The site on this target, a DUF1642 domain-containing protein from Lactococcus, poses a problem of mixed chemistry. Its helices expose aromatic and aliphatic side chains interspersed with polar and charged ones, so a binder has to cover a greasy surface while accommodating groups that would otherwise be solvated by water. The starting design is a 68-residue minibinder that approaches it with two helices.

Target: MTKFEEEFNYLIELSGKVLTGKIEAEEFETHRAIFLNKYGKKQQPEIPEVPQFVAEWYEENKGSLDYMIFETCRNLTDESTDEFENWFGYDNNKAITTLVNMKNGYTVKEKRFYLKHKLTGQFLAKRNQKIEHQKYFFWTGENPLTHSIGTAWELKFTQKEIDSMGADSYEQIDVGDD

Starting binder: SREEKRRIYERIRRRIEDLLRGLERARREVRESGLGKKMKFALFQAINKQEMILRALLQDIEEFIEAL

Predicted structure:
Amino acid sequence: MTKFEEEFNYLIELSGKVLTGKIEAEEFETHRAIFLNKYGKKQQPEIPEVPQFVAEWYEENKGSLDYMIFETCRNLTDESTDEFENWFGYDNNKAITTLVNMKNGYTVKEKRFYLKHKLTGQFLAKRNQKIEHQKYFFWTGENPLTHSIGTAWELKFTQKEIDSMGADSYEQIDVGDD
Amino acid sequence: SREEKRRIYERIRRRIEDLLRGLERARREVRESGLGKKMKFALFQAINKQEMILRALLQDIEEFIEAL
């Protein structure tokens, strides 16, 4: 019998002690929470969405993940210009939890760009709808770099979309995280 | 292995399901008993509490199975 099965069966036995009044329900819930923390959260975490540079770091370092996380923590400084170190240090609890959860799968937060026509200065736009024949329009509203655009139109494109459309006539302007 | 984990998790799930079926039988027996209202109420509260706990454990093992 595996350790997992032994410990789960112990929870089932404890539940019976709640029925007979030998323990309180809150005590049972404490034991269940400890079990789930040991097996559940680490086995079935939420699938994290991470920046590309985090994914690259993870793939390079996942062979010795625990050690590399420890080294990163030990070497953090507030004066680092390294993009990963700045991401890691912003919220250590989230960064460490995120990296540990990536072993169960992750998605990459796709970098997005405005496309500004090199000759006319006009921004490219598409409708926020999934249709079979995607049409592109020159944006005639407010400057997207300084104004909110609303929800009917999308002016931000992923690198995959840009590559598929052949956008050589456009300057790609990084959207940033703001 | 994944197949071995599945067999273990399914065995645990079946045990919990068996216990829940036992609680349904116990509830029926209390309902059909000649016990007074206060005693029936106390027994139903104990059965309801146990059912809630077992259903939480059932959900937990089902999530482990789905993660396979």

All structures and outcomes here are computational predictions, and none comes from an experiment. Each mutant is made from the best design so far and compared with it, and replacements are always in the binder.

## Mutant 1: Q50R

Q50, on the binder's second helix, hydrogen bonds to the side chain and backbone of target S15 and lies against target L19. With arginine here, predicted binding is improved. R50 keeps a hydrogen bond to S15 and stretches across target S15, G16 and L19. Its longer aliphatic stem probably covers more of this helix, where glycine leaves room, while its tip still donates a hydrogen bond. Q50R is carried forward.

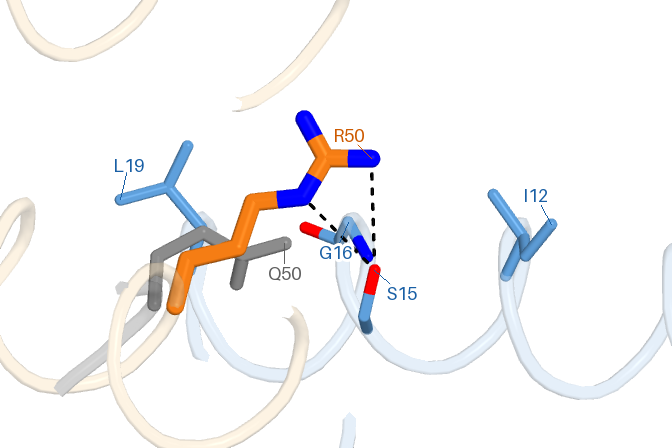
Q50R beside target I12, S15, G16 and L19, with the old side chain in gray, the new one in orange and target residues in blue. In every panel, a dashed line is a polar contact in that particular model; a bond that most other predictions lack is treated as absent in the text.

## Mutant 2: Q45E

Binder Q45, also on the second helix, only grazes target I96. Computed binding goes down sharply with glutamate, and the replacement is dropped. E45 has no persistent contact with the target. The added negative charge may be unwelcome, but the contacts do not explain so large a loss.

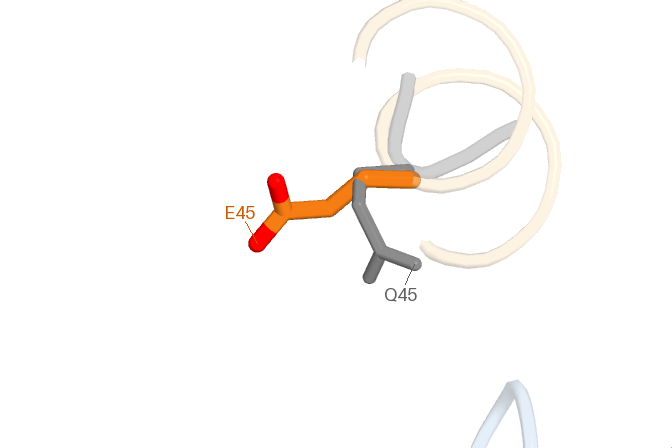
Q45E, with no target residue near enough to be drawn.

## Mutant 3: R15Q

On the first helix, binder R15 hydrogen bonds to target N9 and rests against target I12. The glutamine mutant is predicted to bind worse. Q15 only brushes those two residues and the hydrogen bond is gone, which suggests that arginine's reach matters here. R15 stays.

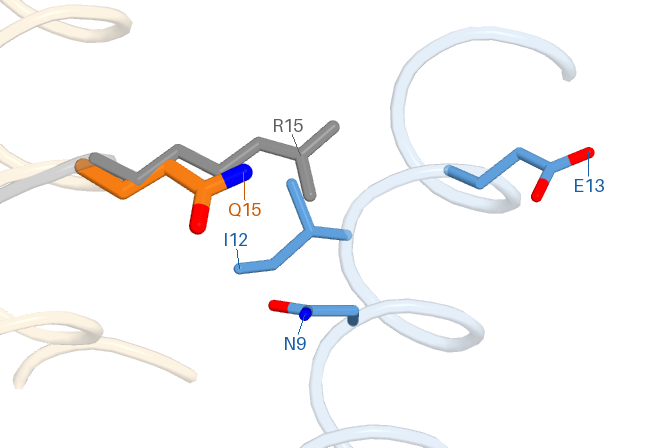
R15Q with target N9, I12 and E13.

## Mutant 4: I53L

Binder I53 sits on the second helix against target S15, V18 and F28. Leucine outperforms it in silico. L53 touches the same three residues, and binder R50 gains a hydrogen bond to the backbone of target I12. Moving the branch one carbon outward may fit this largely nonpolar patch better, and leucine is also more comfortable in a helix. I53L joins Q50R in the best design so far.

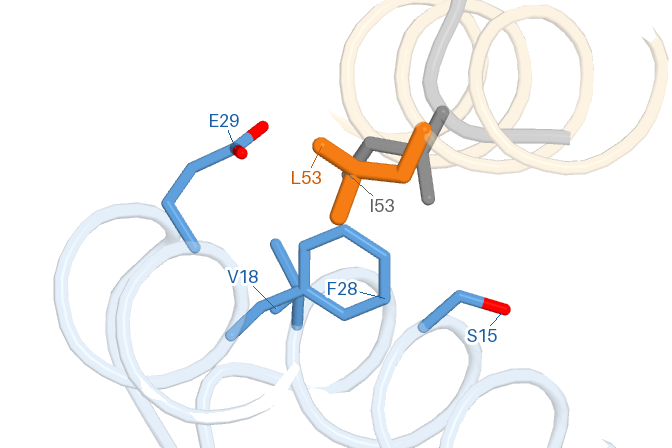
I53L with target S15, V18, F28 and E29.

## Mutant 5: I8E and R27T

Binder I8, on the first helix, contacts target T2 and E5. Farther along that helix, R27 touches target D91 and sits near the like charge of target K94. Together the replacements are predicted to be beneficial, and both are kept.

E8 preserves the old contacts and adds hydrogen bonds to T2 and the backbone of E5, although it brings its charge close to the E5 carboxylate. T27 makes no lasting target contact. The gain could come from the new hydrogen bonds, from relief of repulsion with K94, or from both, since neither replacement is tested alone.

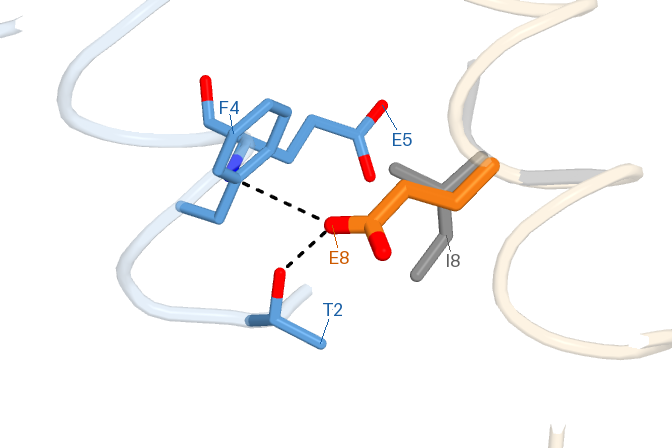
I8E with target T2, F4 and E5.

## Mutant 6: Y9W

Binder Y9, on the first helix, lies against target F4. Predicted binding is reduced with tryptophan, so tyrosine stays. W9 reaches beyond F4 to target L36, Y39 and G40, and the binder settles in a different position. Binder E8, R15 and L19 pick up contacts with target F4, F8 and I12, respectively, but E8 loses its hold on target T2 and its hydrogen bond to the E5 backbone. The larger ring seems to gain its extra contacts by disturbing the existing fit.

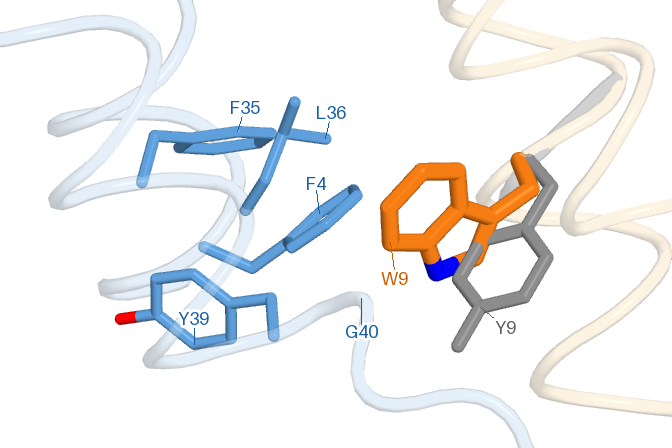
Y9W with target F4, F35, L36, Y39 and G40.

## Mutant 7: D60E

Binder D60, on the second helix, forms a salt bridge with target R32 and nestles against target F8 and L36. The glutamate mutant is predicted to bind far worse and is discarded. E60 keeps the salt bridge and touches R32 and L36, but it loses F8, and binder F64 loses L36. The charge is the same, so the likely trouble is an extra methylene in a spot that suits a short side chain.

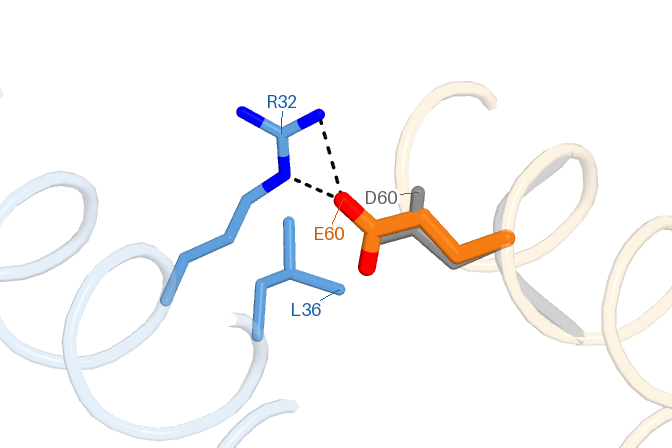
D60E with target R32 and L36.

## Mutant 8: Y9H

Histidine now takes the place of binder Y9, the ring that contacts target F4. Predicted binding is essentially unchanged, and the best design so far keeps tyrosine. H9 still lies against F4, so a smaller aromatic ring appears sufficient. Binder E8 loses its hydrogen bond to the target E5 backbone at no evident cost, which suggests that this bond alone does not explain the tryptophan result.

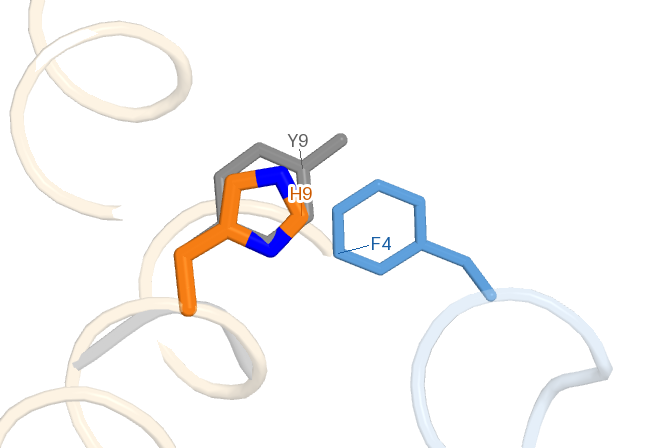
Y9H with target F4.

## Mutant 9: A46V and L57M

Both positions are on the second helix, where A46 touches target L19 and L57 sits among target F8, L11, I12 and F28. Computed binding falls steeply for the pair, and neither is kept. V46 and M57 contact the same residues as their predecessors, yet the binder moves, and its F64 trades target G40 for K41. Valine's branch may crowd L19, or flexible methionine may fill the hydrophobic pocket less well than leucine. This mutant cannot separate the two.

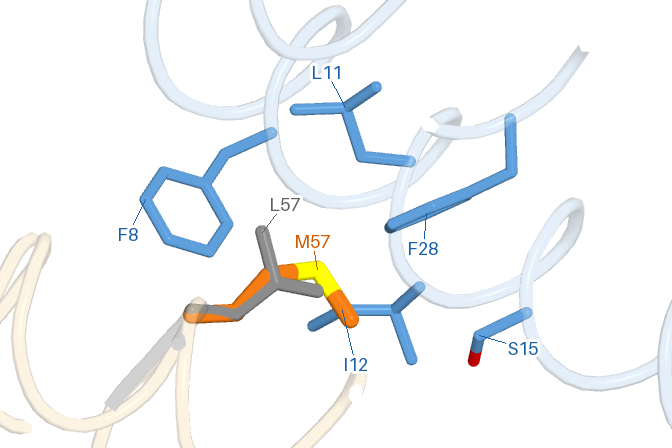
L57M with target F8, L11, I12, S15 and F28.

## Mutant 10: A56F and F64M

On the second helix, binder A56 makes only glancing contact with target R32, while F64 lies amid target F4, F35, L36, Y39 and G40. This mutant underperforms badly in silico and is set aside.

F56 leans on R32, but M64 retains only F4. The binder is displaced, with its D60 losing target F8 and its E8 losing the hydrogen bond to the target E5 backbone. Taking a ring out of an aromatic cluster is a plausible cause, though the new bulk beside R32 could also be responsible.

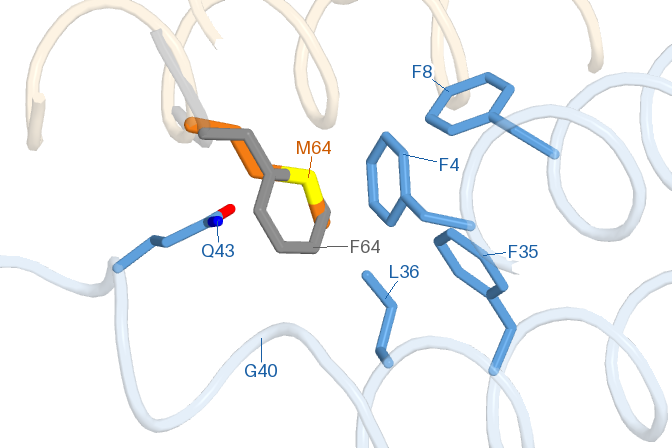
F64M with target F4, F8, F35, L36, G40 and Q43.

## Mutant 11: L53F

Binder L53 occupies the patch formed by target S15, V18 and F28. Phenylalanine here is predicted to be strongly deleterious, so leucine remains. F53 keeps those neighbors and adds target A25, and binder K49 comes against target V18, but the binder as a whole is repositioned. The patch probably distinguishes shapes, taking leucine better than isoleucine and lacking room for a rigid ring.

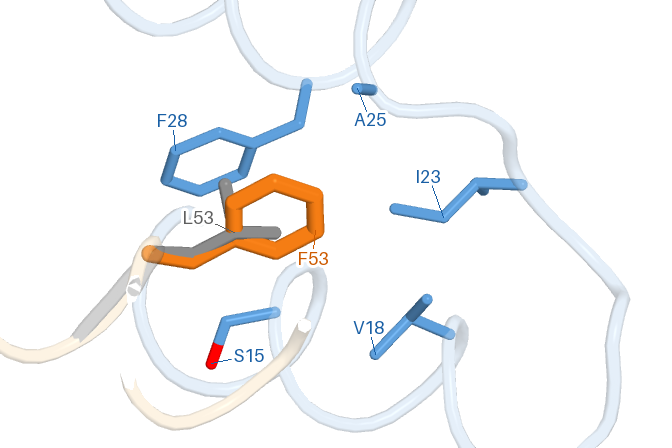
L53F with target S15, V18, I23, A25 and F28.

## Mutant 12: Y9N

Asparagine replaces binder Y9, the neighbor of target F4. Computed binding goes down, and tyrosine is retained. The new side chain scarcely reaches F4, and binder E8 again loses its hydrogen bond to the target E5 backbone. Histidine loses that bond without penalty, so the weaker contact with F4 is the likelier cause. Taken together, the replacements here point to a ring of moderate size.

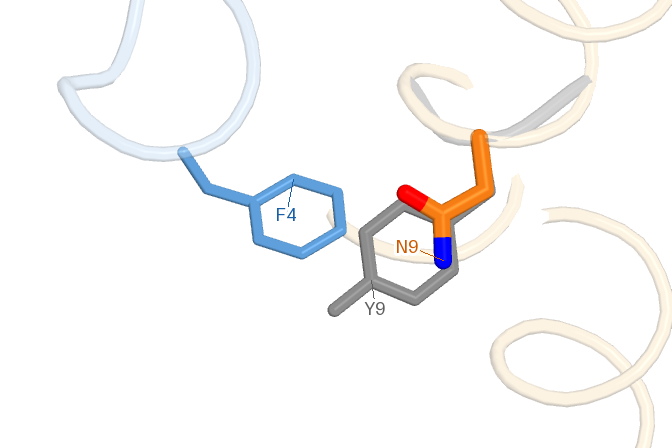
Y9N with target F4.

## Mutant 13: A46M

Binder A46 presents just a methyl group to target L19. With methionine, the design is predicted to bind worse, and alanine stays. M46 gains no partner beyond L19, while at the far end of the helix binder F64 loses target G40. That contact also disappears in the mutant containing A46V, so extra bulk here may nudge the helix, although valine itself is never tested alone.

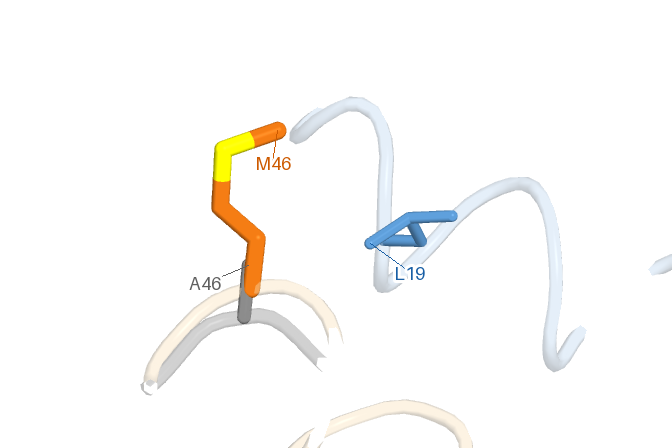
A46M with target L19.

## Mutant 14: D60G

Glycine removes the side chain of binder D60, which pairs with target R32 and touches target F8 and L36. Predicted binding is greatly reduced, and the replacement is not kept. G60 has no stable target contact, and new contacts from binder K49 to target V18 and binder L57 to target R32 do not compensate. The lost salt bridge and packing probably both matter, as may glycine's tendency to loosen a helix. Alongside D60E, this suggests a need for aspartate's particular length as well as its charge.

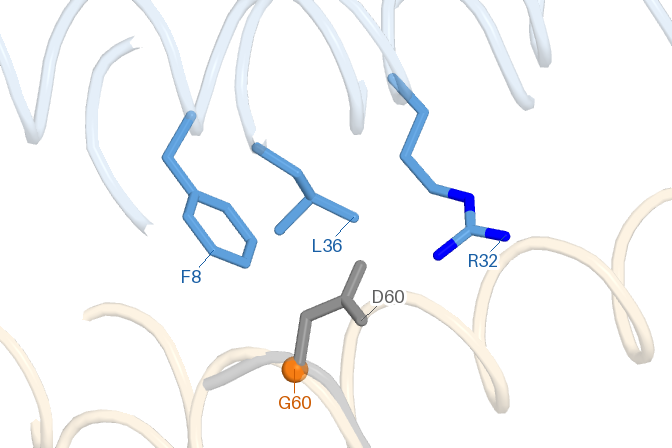
D60G with target F8, R32 and L36.

## Mutant 15: L57F

Binder L57 fills the pocket lined by target F8, L11, I12 and F28. The phenylalanine mutant is predicted to bind much worse and is dropped. It yields no reliable bound arrangement, so its contacts cannot be described. The ring may simply be too large for the pocket.

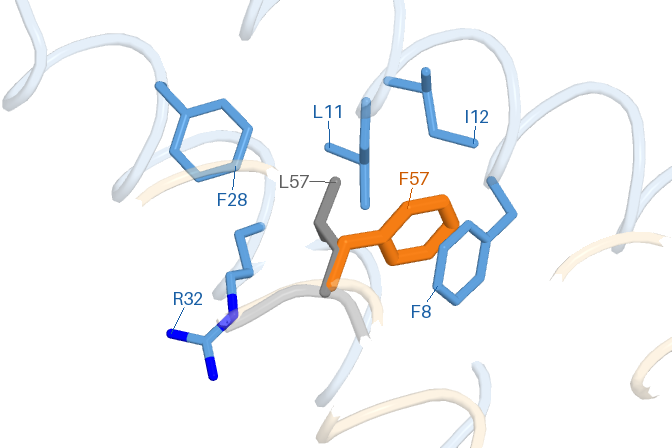
L57F overlaid on the earlier design's pose, with target F8, L11, I12, F28 and R32.

## What this target wants

The best design overall is mutant 5, which carries I8E, R27T, Q50R and I53L. It is predicted to bind far better than the starting design, and its interface is modelled with confidence.

Final binder: SREEKRREYERIRRRIEDLLRGLERATREVRESGLGKKMKFALFQAINKREMLLRALLQDIEEFIEAL

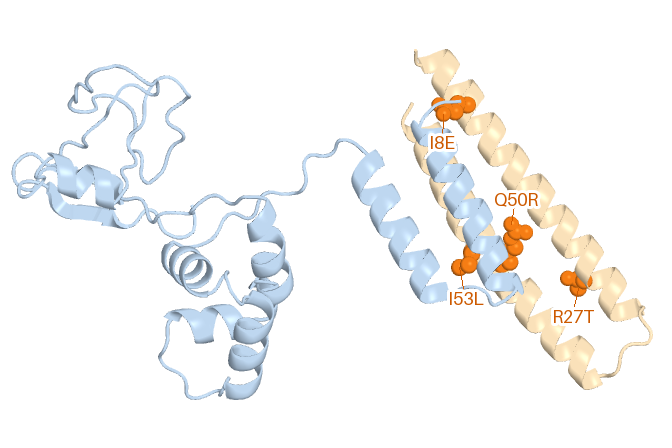
The final complex, with the target in pale blue, the binder in pale orange and side chains that differ from the start as orange spheres.

The predictions favor a closely fitted hydrophobic stripe on the binder's second helix: leucine at 53 against target V18 and F28, leucine at 57 among target F8, L11, I12 and F28, and probably phenylalanine at 64 in the aromatic cluster around target F4, F35 and Y39. Binder I12, I16 and I61 complete the cover over target F4, F8 and I12, though they are never varied. Binder position 9 is best served by tyrosine or histidine against target F4, and position 46 by alanine against target L19.

Among polar residues, they favor long arginines at binder 15 and 50, reaching target N9 and S15, and a short aspartate at 60 for target R32. Binder R11 pairs with target E5 but is untested, and binder E8 and T27 are supported only together.

The predictions argue against larger rings at binder 9, 53 and 57, added bulk at 46, glutamate at 45, and lengthening or removing the side chain at 60. On this surface, a side chain that touches more residues can still lower predicted binding if it unseats the rest of the binder.